Nanobody substitutions against uroporphyrin-III C-methyltransferase

Target, uroporphyrin-III C-methyltransferase from Parvarchaeum: MIEIARVYNHKHDDFSILVDRVWPRGLKKQDVMADLWARDIAPSNQLRKWFSHDETKWKEFRTRYIKELSSKENLSRLKEIKELEKKHVKITLLFGAKNEKYNQAVVLKSVLDKMK

Starting nanobody, numbered sequentially along its chain: QVQLQESGGGLVQAGGSLRLSCAASGRTFDIYSMGWFRQAPGKEREFVATINFELDRTYYTDSVKGRFTISRDNAKNTVYLQMNSLKPDDTAVYYCAASLSNSLLPWKPSAYDYWGQGTQVTVSS

Modelled complex:
Amino acid sequence: MIEIARVYNHKHDDFSILVDRVWPRGLKKQDVMADLWARDIAPSNQLRKWFSHDETKWKEFRTRYIKELSSKENLSRLKEIKELEKKHVKITLLFGAKNEKYNQAVVLKSVLDKMK
Amino acid sequence: QVQLQESGGGLVQAGGSLRLSCAASGRTFDIYSMGWFRQAPGKEREFVATINFELDRTYYTDSVKGRFTISRDNAKNTVYLQMNSLKPDDTAVYYCAASLSNSLLPWKPSAYDYWGQGTQVTVSS
């Protein structure tokens, strides 16, 4: 099972993976209890800066991010996350964004849930 | 390119301790994680321990938990394996490994790009 949560609200009861490309503002690394930081699967810097959490850009962001996830490198990273899901009862993808509906973790979860 | 050099192996009686060191040189600022694997005669190389440089998170194979500690010197690109309460079953060649990539499966040998030449650890009964 894959869930998503804000890194600022997360309790450390499950295997957790931070999926931000840039470190969450205001958090020290010793204070974030993520088990892994998968920054390379996060949206590219260009896509992240273009989107800037602008809800009006959500549909286009989702399309562009799914395209980025189709690269050979990202497909390999997605398969690694699926292998971790098989090993653990629950995996939580952590994100920093304030908008819990329109962020990269939502897209990642939707893609991972469709993979076998 | 990265070069890895292990040291600290040797002969020790069961119940004893050893500290292995692995010094990395070359393009070391690109190292994402370092770890230890071991190989006994006639067996496949097995995962022992790894440390992630970004979060300083450590992972251990079950048979060494509570006995072995992996650590690193932030300034020297060196990782250590402190091995306590050694058993004859710990006898193996210990290899240091380094990864330049953000692999999410750090217990797999395929996650690592560079390997040392190994150091022998022999635990006598």

All structures and binding effects described here are computed, not measured.

1. Problem: R57L and Y59F alter the nanobody's CDR2, where R57 hydrogen-bonds to the backbone of target V32 and A34, and Y59 to that of target D35. Is predicted binding diminished relative to the parent sequence, the best design so far?

Solution: Yes, greatly, and no reliable bound structure emerges. Neither new side chain can form hydrogen bonds, which may leave this target loop poorly held, but the two effects cannot be separated. The parent sequence stays.

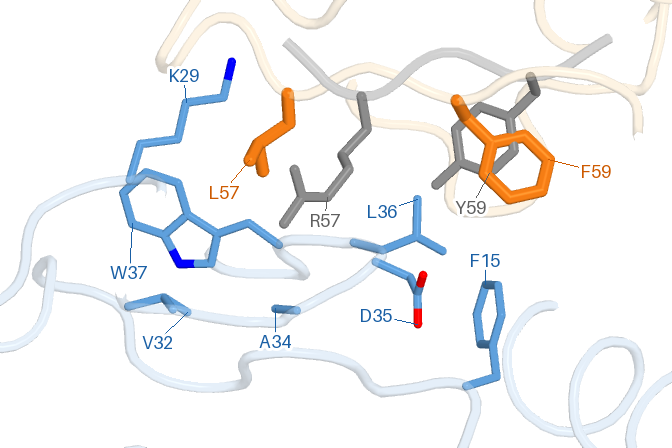
R57L and Y59F near target V32, A34 and D35, with old side chains gray, new ones orange and target residues blue. These views use one predicted model apiece and draw its polar contacts as dashes; the description keeps to bonds found in a majority of the models.

2. Problem: Y59F removes the hydroxyl that bonds to target D35, while L105R replaces a CDR3 leucine lying against target E80, E83 and L84. In which direction, if any, does predicted binding move?

Solution: Sharply downward, with no dependable placement on the target, so both substitutions are dropped. Arginine might pair with the glutamates, yet may suit target L84 poorly. Y59F, shared with the previous variant, could also be responsible.

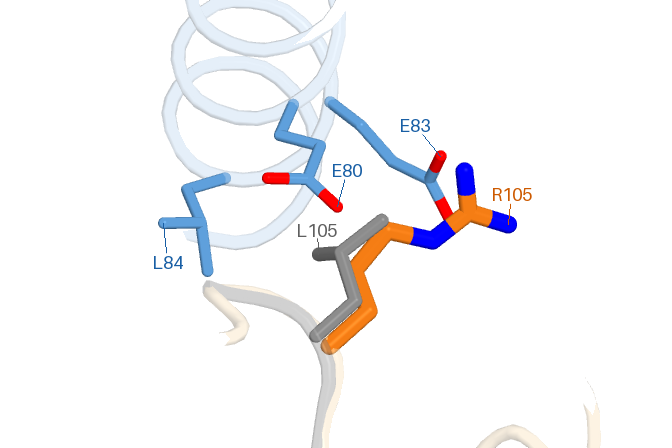
L105R overlaid on the parent pose, beside target E80, E83 and L84.

3. Problem: Nanobody R57 bonds to the target backbone, and CDR3 residue L104 nestles among target L36, A38, E80 and I81. If R57K and L104R were the only differences from the parent sequence, would predicted binding remain the same?

Solution: No, it would fall steeply, and the binding position becomes uncertain. Lysine keeps the charge but has less hydrogen-bonding reach than arginine, while R104 would bring charge into a largely nonpolar pocket. Either could be costly, and neither is kept.

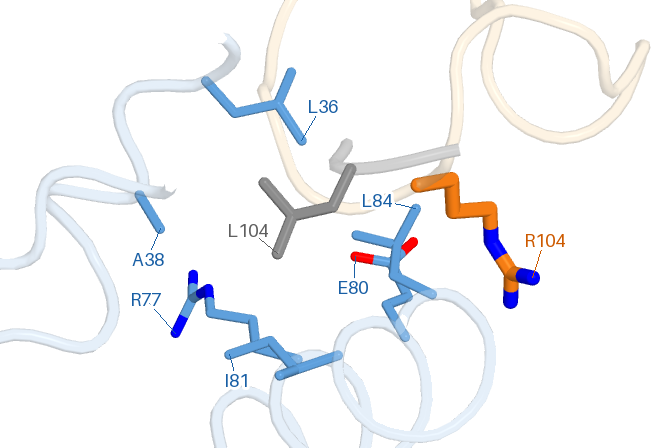
L104R overlaid on the parent pose, among target L36, A38, E80 and I81.

4. Problem: Y32F changes a CDR1 tyrosine bonded to the backbone of target W37, and L104F enlarges the leucine in that same pocket. How should this variant rank against the parent sequence in predicted binding?

Solution: About level, so the parent sequence stands. Nanobody F32 has no lasting contact. F104 retains the leucine's contacts, including a backbone hydrogen bond to target E80, and also reaches target R77. The pocket seems to accept a larger hydrophobic group, though a gain and a loss could be cancelling.

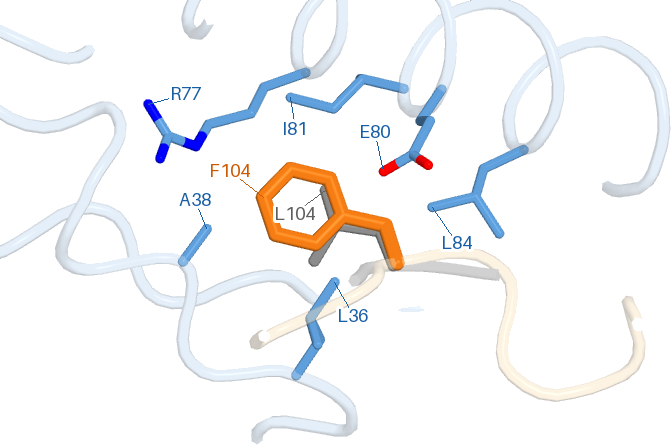
L104F among target L36, A38, R77, E80 and I81.

5. Problem: CDR2 residue E54 rests on target W37 and forms a salt bridge with target R39, while CDR3 residue S103 hydrogen-bonds to target E80. Is predicted binding diminished in the E54F, S103D variant?

Solution: Yes, and the pair is discarded. Nanobody F54 keeps only the W37 contact, and D103 has no stable partner. Nanobody L105 and W107 also lose target E83 and K87, respectively, despite new contacts elsewhere with target K29 and R77. An aspartate near target E80 may unsettle CDR3 through repulsion, but its effect is not isolated.

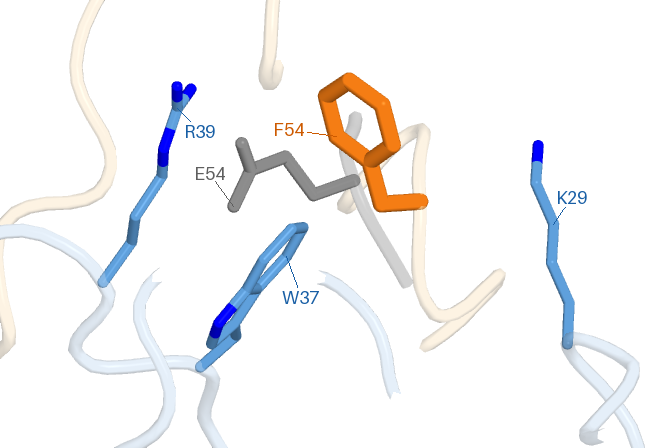
E54F near target K29, W37 and R39.

6. Problem: W107F shrinks a CDR3 aromatic that lies against L84 and K87 on a target helix. Indicate the direction of any change in predicted binding.

Solution: There is essentially none, and the parent sequence is retained. Phenylalanine touches the same two target residues, suggesting that one ring covers this patch adequately.

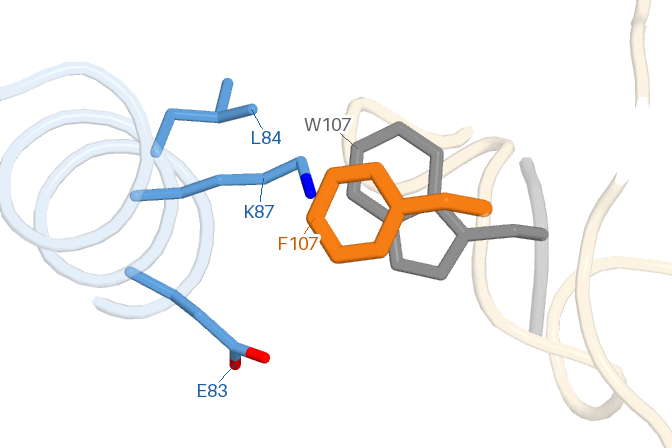
W107F beside target E83, L84 and K87.

7. Problem: Y59Q replaces the tyrosine bonded to the backbone of target D35, and W107Y replaces the tryptophan on target L84 and K87. With only these differences, would predicted binding remain the same?

Solution: No, it would increase, and this variant becomes the parent sequence. Nanobody Q59 only grazes target F15 and L36, while Y107 keeps K87 alone. These sparser contacts do not explain the gain, but the original hydrogen bond at 59 is evidently dispensable here.

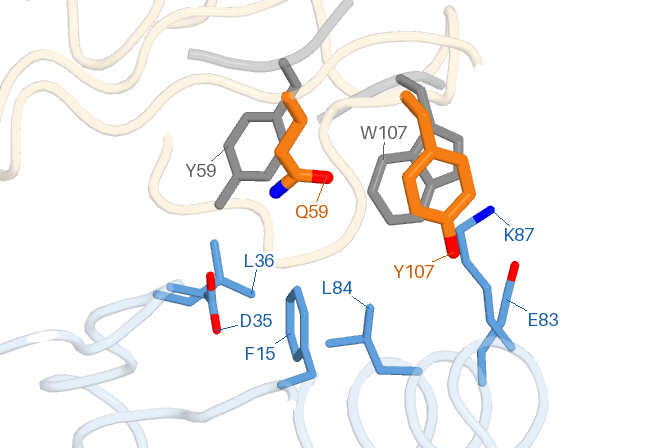
Y59Q and W107Y with target F15, D35, L36, L84 and K87.

8. Problem: R57Y and N102F replace two hydrogen-bonding side chains, CDR2 R57 at the backbone of target A34 and CDR3 N102 at that of target W37. Where should the variant rank in predicted binding?

Solution: Far below the parent sequence, which stays. No trustworthy complex is obtained. Bulky rings may fit badly where polar groups meet the target backbone. Every replacement of nanobody R57 so far accompanies a large decline, though always with a second substitution.

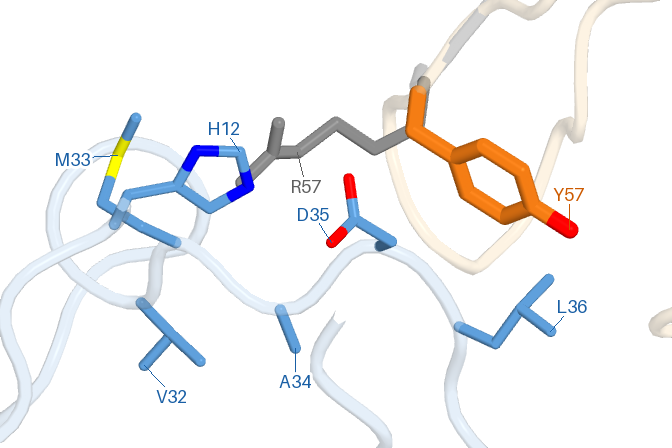
R57Y overlaid on the parent pose, near target V32, A34 and D35.

9. Problem: S33A removes a hydroxyl from a CDR1 residue with no consistent target contact. Is predicted binding diminished?

Solution: No, it is about the same. Alanine also stays clear of the target, so the hydroxyl probably matters little. The substitution is not carried forward.

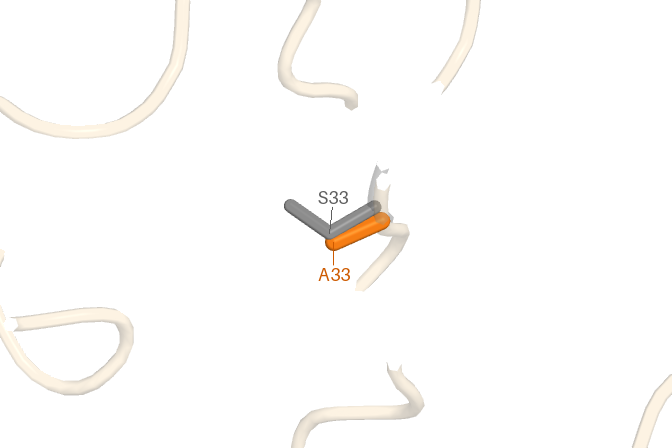
S33A, with no target residue close enough to be drawn.

10. Problem: In CDR2, F53M replaces a ring that brushes target K29, and D56G removes a side chain with no regular partner. Which way, if either, does predicted binding shift?

Solution: Neither way appreciably, and the parent sequence continues. Neither new residue holds a target contact. Nanobody R57 gains packing on target A34 and D35 and a salt bridge with D35, yet these bring no net benefit.

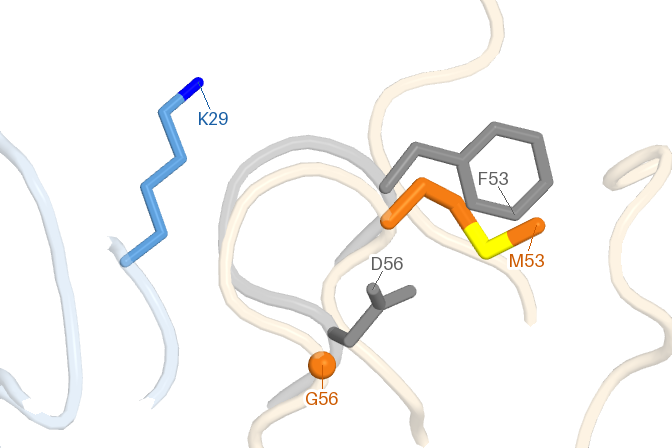
F53M and D56G near target K29.

11. Problem: E54D shortens the CDR2 acid that lies on target W37 and pairs with target R39. If this were the only difference, would predicted binding remain the same?

Solution: No, it would increase, making this the new parent sequence. The salt bridge goes, but nanobody D54 stays on W37 and gains a backbone hydrogen bond to target K29. Nanobody N52 now bonds to the backbone of target D35, and R57 leans on that residue. The shorter side chain may let CDR2 settle closer.

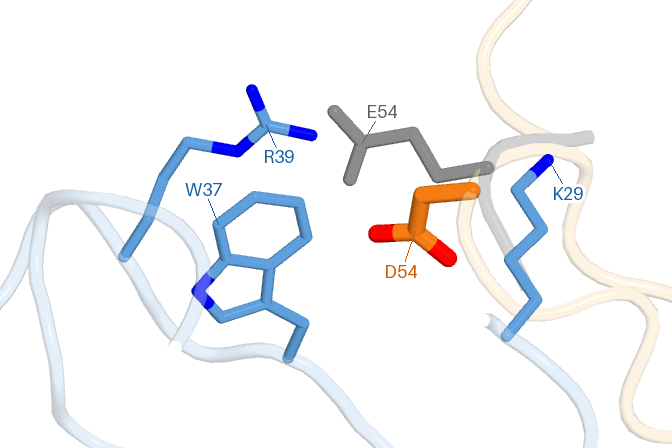
E54D near target K29, W37 and R39.

12. Problem: D56Y changes a CDR2 aspartate in light contact with target K29, and Y107Q changes the CDR3 ring resting on target K87. How should the variant rank in predicted binding?

Solution: Far below the parent sequence, without a credible bound arrangement, so it is set aside. Losing either an acid near K29 or a ring against the hydrocarbon stem of K87 could contribute.

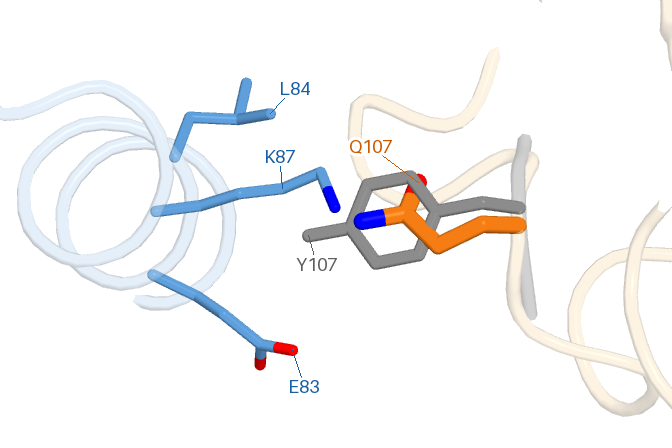
Y107Q overlaid on the parent pose, beside target E83, L84 and K87.

13. Problem: In CDR2, N52 bonds to the backbone of target D35, and Q59 now lies against target F15. Is predicted binding diminished by N52P with Q59N?

Solution: Yes, severely, and the nanobody cannot be placed with confidence. Proline cannot donate a hydrogen bond and may distort the loop, while the shorter asparagine may fall short of F15. The cause is unresolved, and the parent sequence stays.

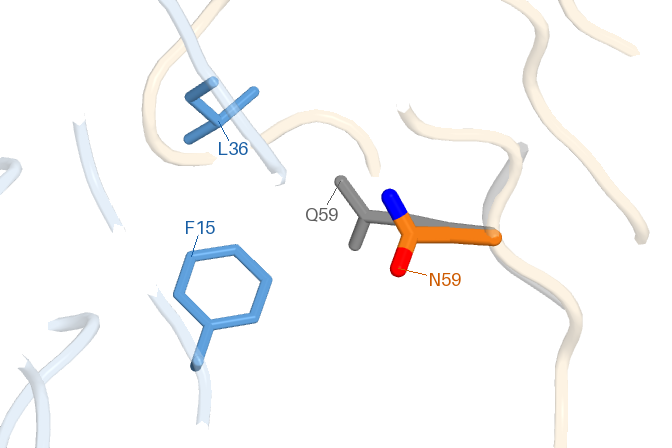
Q59N overlaid on the parent pose, near target F15 and L36.

14. Problem: N102D turns the CDR3 amide bonded to the backbone of target W37 into an acid of similar size. Indicate the direction of any change in predicted binding.

Solution: Steeply downward, so the substitution is dropped. Nanobody D102 loses that bond and sits near the negative charge of target D40. Repulsion is the likely cost, and a regained hydrogen bond from nanobody S103 to target E80 does not compensate.

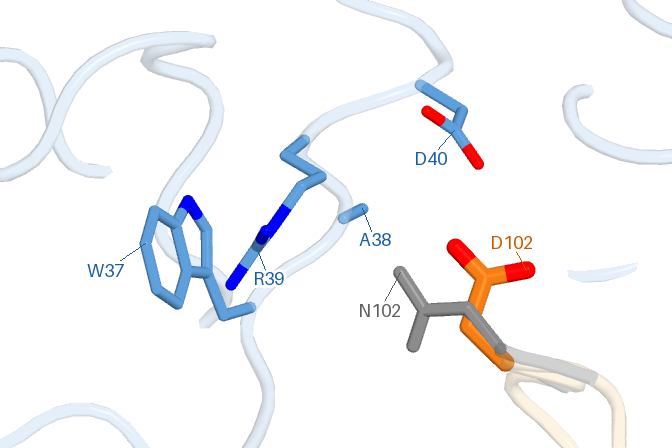
N102D near target W37, R39 and D40.

15. Problem: Y107N replaces the CDR3 ring on target K87 with a small amide. With this difference alone, would predicted binding remain the same?

Solution: No, it would decrease, and tyrosine is retained. Nanobody N107 makes no persistent contact, and N52 loses its bond to target D35. New contacts from nanobody N102 to target R39 and D40, and from S103 to target E80, do not offset this. Position 107 appears to need an aromatic surface.

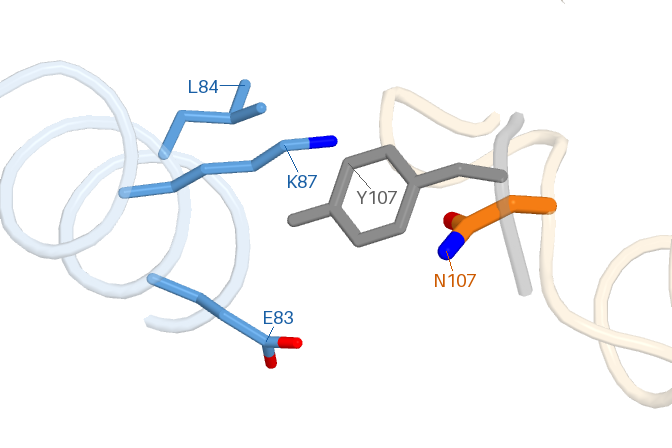
Y107N beside target E83, L84 and K87.

16. Problem: L100T and P106F alter two CDR3 residues, neither in sustained contact with the target. How should the variant rank in predicted binding?

Solution: Above the parent sequence, which it replaces. Nanobody T100 remains out of contact, but F106 meets target F15. Nanobody Q59 and S103 gain hydrogen bonds to target D35 and E80, respectively, and N102 trades the backbone of target W37 for target D40. The new ring pairing plausibly helps, although either substitution could reshape the loop.

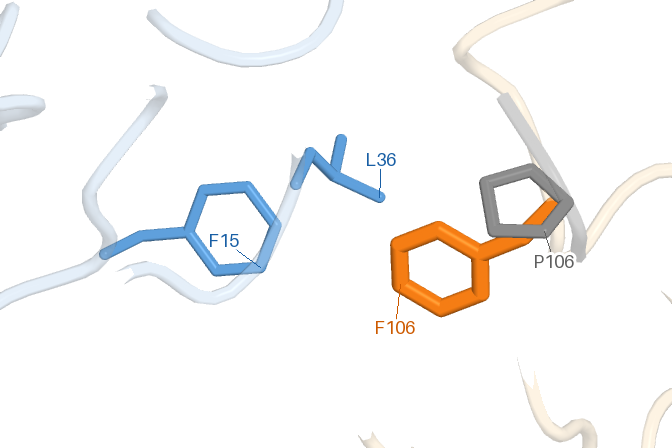
P106F beside target F15 and L36.

17. Problem: F53L replaces the CDR2 ring that skims target K29. Is predicted binding diminished?

Solution: No, it is about unchanged, and the parent sequence is kept. Nanobody L53 makes a backbone hydrogen bond to K29, but framework residue R72 comes near that same positive charge. The two effects may cancel.

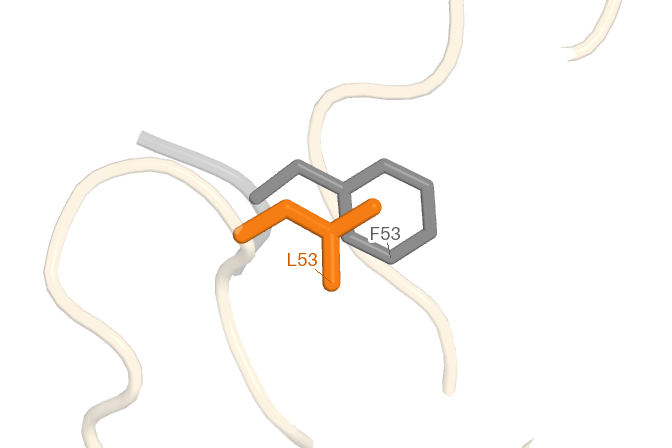
F53L, with no target residue close enough to be drawn.

The best design overall is variant 16, carrying E54D, Y59Q, L100T, P106F and W107Y. It has a confidently modelled interface and far better predicted binding than the start.

Final nanobody: QVQLQESGGGLVQAGGSLRLSCAASGRTFDIYSMGWFRQAPGKEREFVATINFDLDRTQYTDSVKGRFTISRDNAKNTVYLQMNSLKPDDTAVYYCAASTSNSLLFYKPSAYDYWGQGTQVTVSS

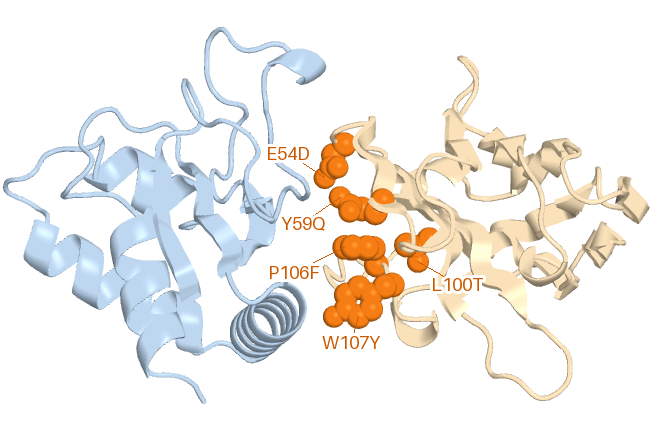
The final complex, with the target pale blue, the nanobody pale orange and side chains that differ from the start as orange spheres.

The predictions favor a CDR2 that combines polar contacts with one hydrophobic anchor. Nanobody N52, R57 and Q59 hydrogen-bond along the target loop from V32 to D35, while L55, never varied, lies among target W23, A34, L36 and W37. A short acid at 54 does better than a long one, and nanobody D56 ends up in a salt bridge with target K29.

In CDR3, they favor hydrophobic side chains at 104 and 105, covering the pocket at target L36, A38 and I81 and the helix around E80 to L84. The best design has aromatic rings at 106 for target F15 and at 107 for target K87. Neutral polar residues at 102 and 103 meet target D40 and E80, and nanobody K108, also unvaried, pairs with target E83.

The clearest things to avoid are an acid at nanobody position 102 and a small polar residue at 107. Replacing R57, or introducing proline or asparagine at 52 and 59 respectively, phenylalanine at 54, 59 or 102, tyrosine at 56, aspartate at 103 or arginine at 104 or 105, also accompanies weaker predicted binding, although that evidence comes only from paired substitutions.